# Mutating a minibinder against a bacterial SRPBCC domain-containing protein

The target is a bacterial SRPBCC domain-containing protein, or possibly one domain of it: MIDKSVLLQVPPERAFELFTRRISAWWPPDRRHTGDPASTLTLEPTGRFWERGGDGHEVELGRVVAWTPPERLVLDFYPGTGPMQPTRVVVTFQPEAGGTRVRVVHTPGACDPALWEGRVALFRGGWDKVLAGISAFSSLA

The starting design is a helical minibinder of 66 residues: MSEKRYEILRRRARRAIEDYGVEGLERYYFEILKDEDFLEVMAEVLREELGEEKARPYLRALEENR

Co-folded model of the target and the binder:
């Protein structure tokens, strides 16, 4: 399993908003699944996590399993293993030291353990970049 | 095709291979085959990533679904 976090100097409601409604503004440009660094990522509270490039190409990134602002977001996650074997991502937003601890826990979920093992290094590297991205963006506000 | 579009399509091709593996590219056949630029770039990237010999069955599969 992967368990990574970053402390943001904002309240939990703002951290949740940054991670969800503002995700396109800070998601690392080199981690865009359409290949377009200016793509739009959308987390819909009722279902879809997806990305659209400027040429109209769309990529399904996952499904929203739980949406509990400001505390918790749960996703079935498709990158690396596909929609037939989604992995599970839990994002929590906990008050800490006057700010918010944004924590990502990524587990195999329904994914075959062997496929998970082949992808885990990729996932770790990706979340390092993602959490650095939201951290940098939150400090510019 | 423009340089900007070419670069986007190359990144798109590499991300698809990374995300789903070459054996999982069937999910993208409709997107690849409806865009001749993406088809050309995907073929190029498959040859680069796998070498000509290993890429050949995947390239043949794309042609057969045209």
């Amino acid at each position: 399993m992967i368990d990574k976090s970053v402390l943001l100097q904002v309240p939990p409601e703002r951290a949740f908003e940054l991670f969800t409604r503002r995700i396109s503004a800070w998601w690392p440009p080199d981690r865009r699944h359409t290949g377009d660094p200016a793509s739009t990522l959308t987390l819909e509270p009722t279902g879809r996590f997806w990305e659209r490039g400027g040429d109209g190409h769309e990529v399904e990134l996952g499904r929203v399993v739980a949406w509990t602002p400001p505390e918790r977001l749960v996703l079935d996650f498709y990158p690396g293993t596909g929609p037939m074997q989604p992995t599970r991502v839990v994002v929590t937003f906990q008050p800490e030291a006057g700010g918010t601890r944004v924590r990502v826990v990524h587990t195999p979920g329904a994914c075959d353990p062997a496929l998970w093992e082949g992808r885990v290094a990729l996932f770790r590297g990706g979340w390092d970049k993602v959490l650095a991205g939201i951290s940098a963006f939150s400090s510019l506000a | 095709m423009s340089e900007k579009r070419y670069e986007i399509l190359r990144r798109r091709a590499r991300r698809a291979i990374e995300d789903y593996g070459v054996e999982g590219l069937e999910r993208y056949y409709f997107e690849i085959l409806k865009d001749e630029d993406f088809l050309e770039v995907m073929a190029e990237v498959l040859r680069e990533e796998l070498g000509e010999e290993k890429a050949r069955p995947y390239l043949r599969a794309l042609e057969e679904n045209r």

Every structure and outcome here comes from computation, and no affinity has been measured.

The design lies against the target mainly through helix 1. Binder I8, R11, R12 and R15 line the target loop from H33 to D36, while binder R5 and R12 form salt bridges with target D55. Further along, binder E18 pairs with target R31, binder D19 hydrogen-bonds to target H33 and G80, and binder Y20 rests on target G82. From helix 2, binder E31 touches target H57. Each candidate mutates the binder in the best design so far, which is replaced only when the prediction improves.

1. If Y20F is made, binding to the target is likely to be comparable. Without its hydroxyl, this helix 1 ring still rests on target G82 and also meets G80, while its backbone hydrogen-bonds to target R119. The hydroxyl seems dispensable in this setting, and the starting design stays.

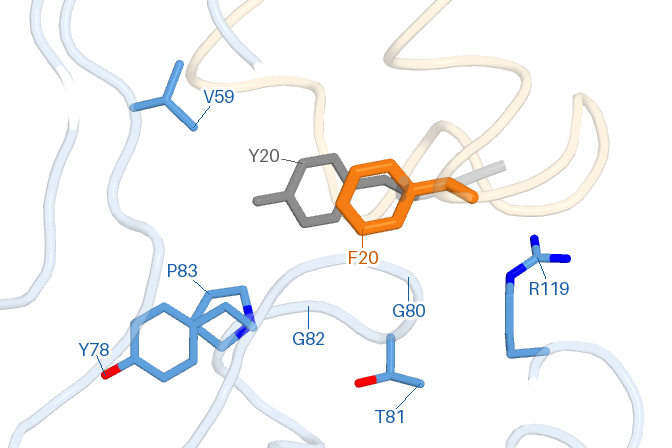
Y20F with target Y78, G80, T81, G82 and R119, showing the old side chain in gray, the new one in orange and target residues in blue. Throughout, dashed lines are the polar contacts of just the one model drawn; the text goes by what most predictions agree on, which may be fewer bonds.

2. Per the model, binding after D19T moves upward. Aspartate on helix 1 hydrogen-bonds to target H33 and, backbone to backbone, to G80. Threonine instead nestles against target H33, P79 and L122, and its backbone bonds to target R119. A small, uncharged side chain with a methyl group probably suits this partly nonpolar patch better. Elsewhere, binder E18 gains a backbone bond to target R119 and binder R27 meets target L115, while binder I8 leaves target D36 and binder R15 loses its hydrogen bond to target H33. D19T is carried forward.

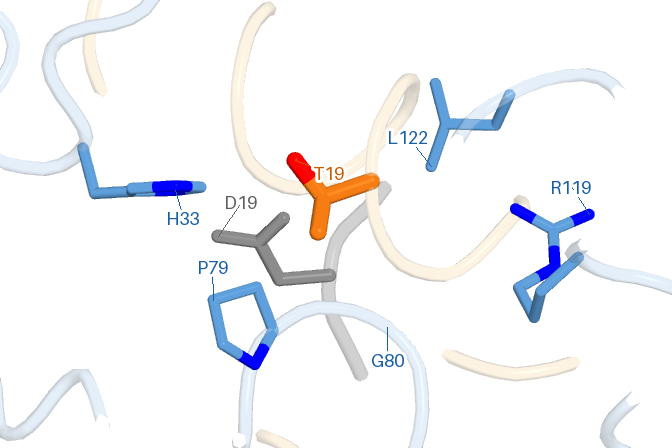
D19T among target H33, P79, G80, R119 and L122.

3. After A61L, the binder is predicted to hold the target about as tightly as the best design so far does. Neither residue makes lasting contact from this helix 4 site, so the extra hydrophobic bulk apparently has nothing to engage. Alanine stays.

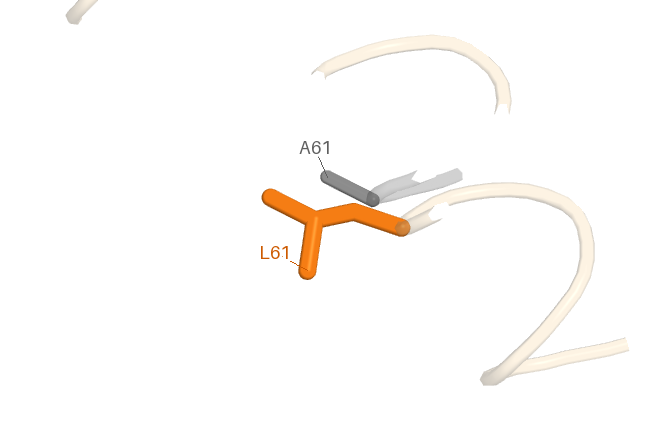
A61L, with no target residue close enough to draw.

4. If R27F is made, binding is likely to be far poorer. Arginine on helix 2 lies against target T81 and L115, whereas phenylalanine keeps only L115. Binder R5 also loses its salt bridge with target D55, and binder E18 and T19 lose their backbone bonds to target R119. The rigid ring may disturb how helix 1 sits, and the mutation is dropped.

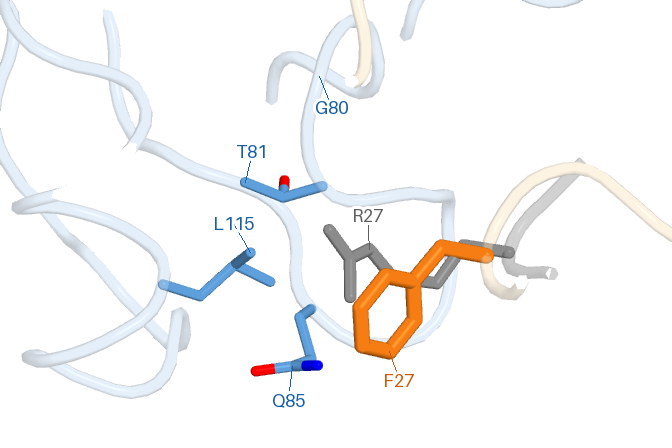
R27F beside target G80, T81, Q85 and L115.

5. Modelled binding after R12E moves sharply downward. Arginine on helix 1 hydrogen-bonds to the backbone of target T34, lies against T34 and H57, and pairs with D55. With glutamate, the binder cannot be placed reliably. Putting a negative charge near target D55 plausibly turns attraction into repulsion, though losing arginine's contacts could be enough by itself. R12 stays.

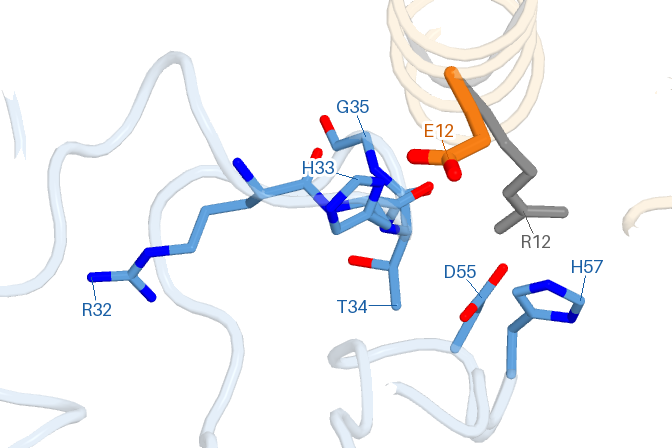
R12E laid onto the earlier design's pose, with target T34, D55 and H57.

6. After G21E, the binder is expected to hold on about as tightly as before. Glycine, in the loop after helix 1, only grazes target R119. Glutamate leans on it and forms a salt bridge, while binder R27 loses contact with target L115. The new charge pair may merely repay the cost of shedding water and replacing a flexible glycine. The mutation is not kept.

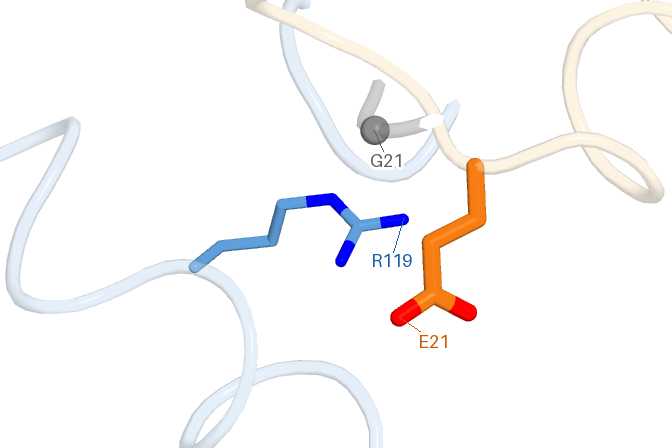
G21E next to target R119.

7. If G24K is made, predicted binding is comparable. Neither residue at this helix 2 position steadily touches the target. Nearby, binder R27 trades its contact with target L115 for a hydrogen bond to the backbone of target T81, perhaps an even exchange. Glycine remains.

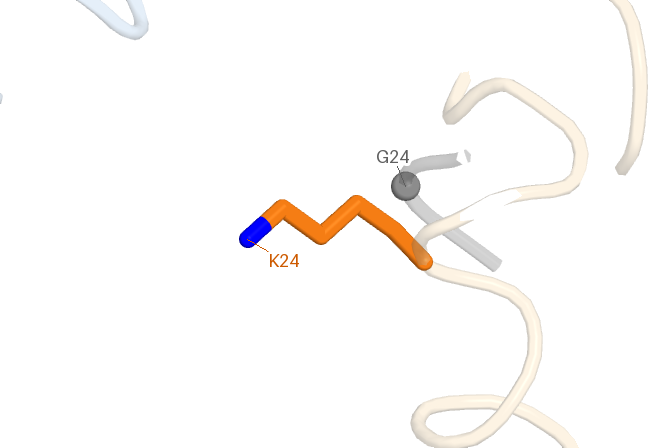
G24K, with no target residue within drawing range.

8. Per the model, binding after R15D falls steeply. Arginine on helix 1 rests against target R31 and H33, despite sharing R31's positive charge. Aspartate touches and hydrogen-bonds to target H33, but the binder shifts. Binder I8 gains contact with target D36 and binder Y28 bonds to target H57, yet binder T19 loses its hold on target H33, P79 and R119. Arginine's reach seems to matter more than relieving the repulsion, and R15 is retained.

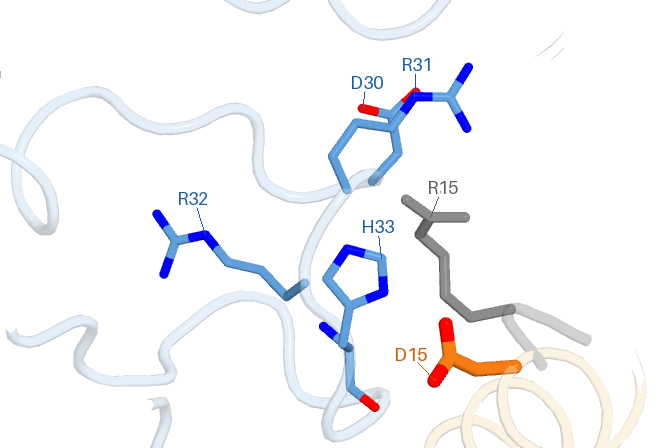
R15D with target D30, R31, R32 and H33.

9. After R12I, the binder is predicted to hold on far more loosely, and no dependable bound arrangement emerges. Short, branched isoleucine cannot reproduce arginine's hydrogen bond to target T34 or its salt bridge with target D55, which suggests that hydrophobic bulk is not enough here. The candidate is set aside.

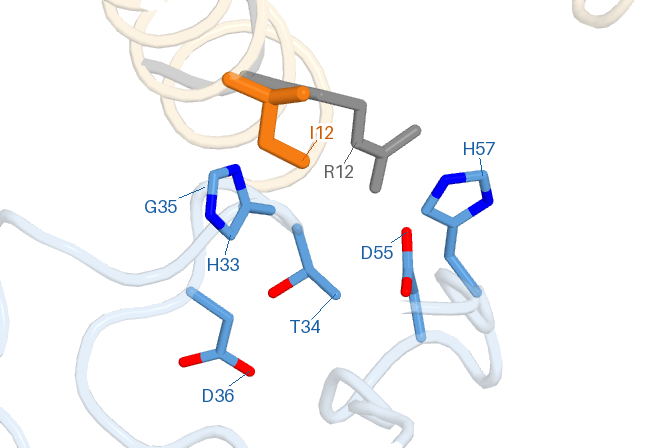
R12I laid onto the earlier design's pose, near target T34, G35, D55 and H57.

10. If I32K is made, binding is predicted to be better. Neither side chain on helix 2 makes steady target contact in this comparison. Binder E18 even loses its backbone bond to target R119, and binder R27 loses contact with target L115, so the contacts do not explain the gain. I32K is carried forward with D19T.

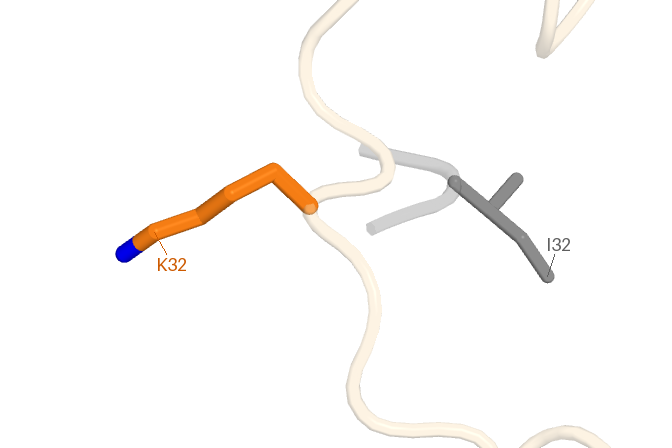
I32K, with the old binder laid onto the new pose and no target residue near enough to draw.

11. Computed binding after R12Q moves far below that of the best design so far. Glutamine can donate hydrogen bonds, but it is shorter than arginine and uncharged, and the model finds no convincing placement for the binder. Engaging target T34, H57 and D55 together probably takes both length and positive charge. Arginine stays.

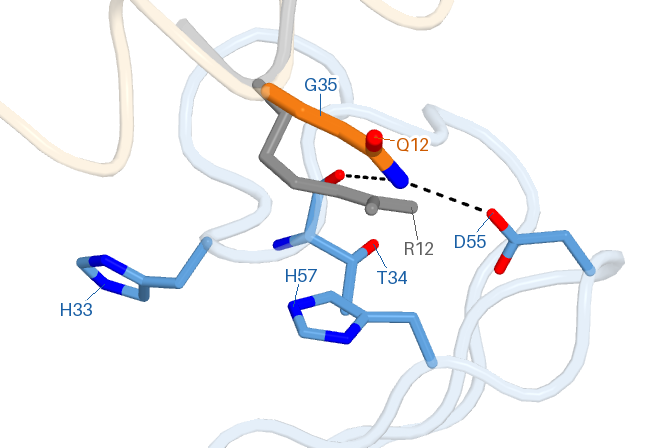
R12Q among target H33, T34, G35, D55 and H57.

12. After I8Q, the binder is expected to grip much more loosely. Isoleucine on helix 1 sits against target G35, while glutamine touches both G35 and D36. The added contact does not account for the decline, but a flexible polar side chain may cover the glycine backbone less well than a firm nonpolar one. I8 is retained.

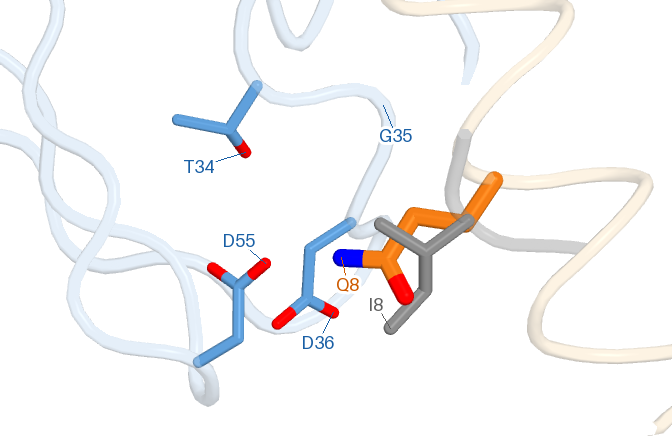
I8Q beside target T34, G35, D36 and D55.

13. If I8G is made, predicted binding is far poorer. The side chain that covers target G35 disappears, and the binder's position becomes uncertain. Glycine may also loosen helix 1, so lost packing and lost rigidity could both contribute. The mutation is dropped.

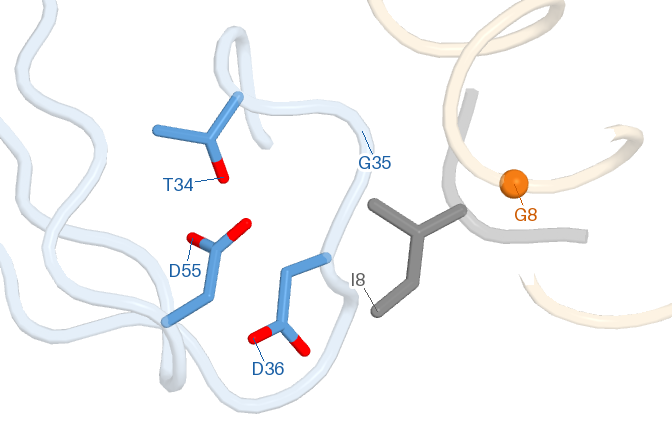
I8G with target T34, G35, D36 and D55.

14. Per the model, binding after E18F drops sharply. Glutamate on helix 1 forms a salt bridge with target R31 and rests on target L122. Phenylalanine loses the charge pair and only brushes the leucine. A new hydrogen bond from binder R15 to the backbone of target D30 apparently cannot compensate. E18 stays.

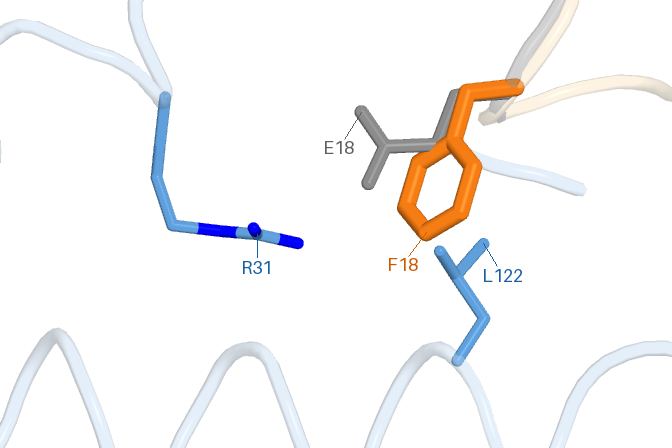
E18F near target R31 and L122.

15. After R11Y, the binder is predicted to hold the target far more loosely. Arginine on helix 1 lies against target G35 and hydrogen-bonds to its backbone, whereas the tyrosine candidate has no well-defined bound position. A stiff ring probably cannot follow this loop as a flexible arginine can. R11 remains.

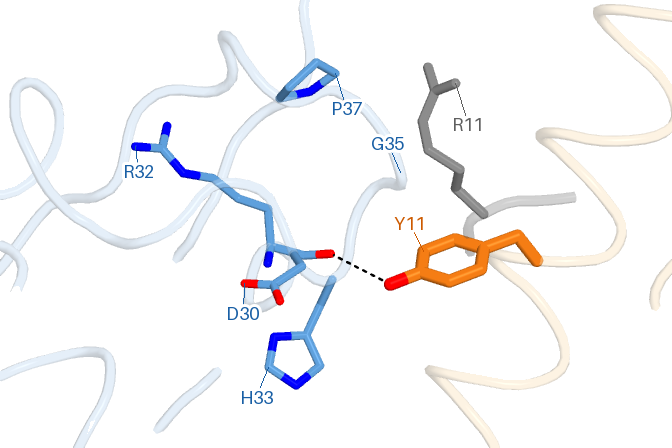
R11Y with target D30, R32, H33, G35 and P37.

16. If F30H is made, binding is expected to be better. Neither ring makes lasting target contact from this helix 2 site, so the contacts leave the gain unexplained. The smaller, more polar histidine might act through the binder's own fold. F30H is kept.

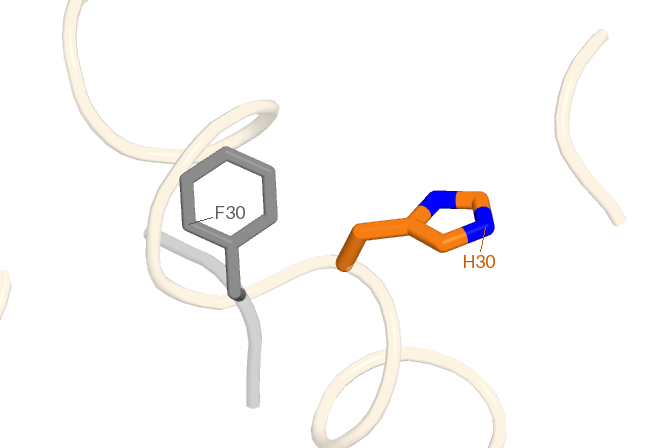
F30H, with the old binder laid onto the new pose and no target residue close enough to show.

The best design overall is D19T/F30H/I32K, which has a confidently modelled interface and is predicted to bind far better than the start: MSEKRYEILRRRARRAIETYGVEGLERYYHEKLKDEDFLEVMAEVLREELGEEKARPYLRALEENR

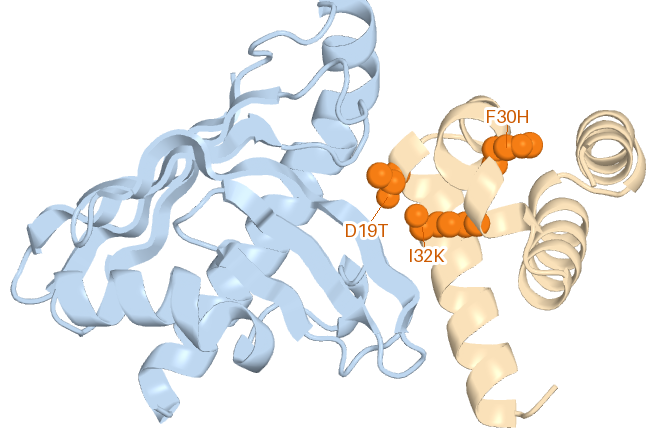
The whole final complex, with the target pale blue, the binder pale orange and the side chains of D19T/F30H/I32K as orange spheres.

The predictions favor a binder whose first helix follows the target from R31 to G35. At binder position 8, they favor a nonpolar isoleucine over target G35, and at position 11 an arginine against the same glycine. Binder R12 supplies the length and charge to span target T34, H57 and D55, and its acidic, hydrophobic and neutral polar replacements all fare far worse. Binder position 15 favors a long arginine against target R31 and H33, with a glutamate at binder position 18 to pair with target R31. At binder position 19, a small uncharged threonine suits target H33 and P79.

In the final model, binder Y20 and Y28 cover the target loop from Y78 to G82, though phenylalanine does about as well at position 20 in the starting design. On binder helix 2, the predictions favor arginine at 27, histidine at 30 and lysine at 32. That lysine touches target H57 in the final complex, although its gain appears before this contact does.

The predictions argue against shortening binder residues 12 and 15, putting glutamine or glycine at 8, or placing aromatic rings at 11, 18 and 27. They offer no clear reward for larger side chains at binder positions 24 and 61, or for an extra salt bridge to target R119.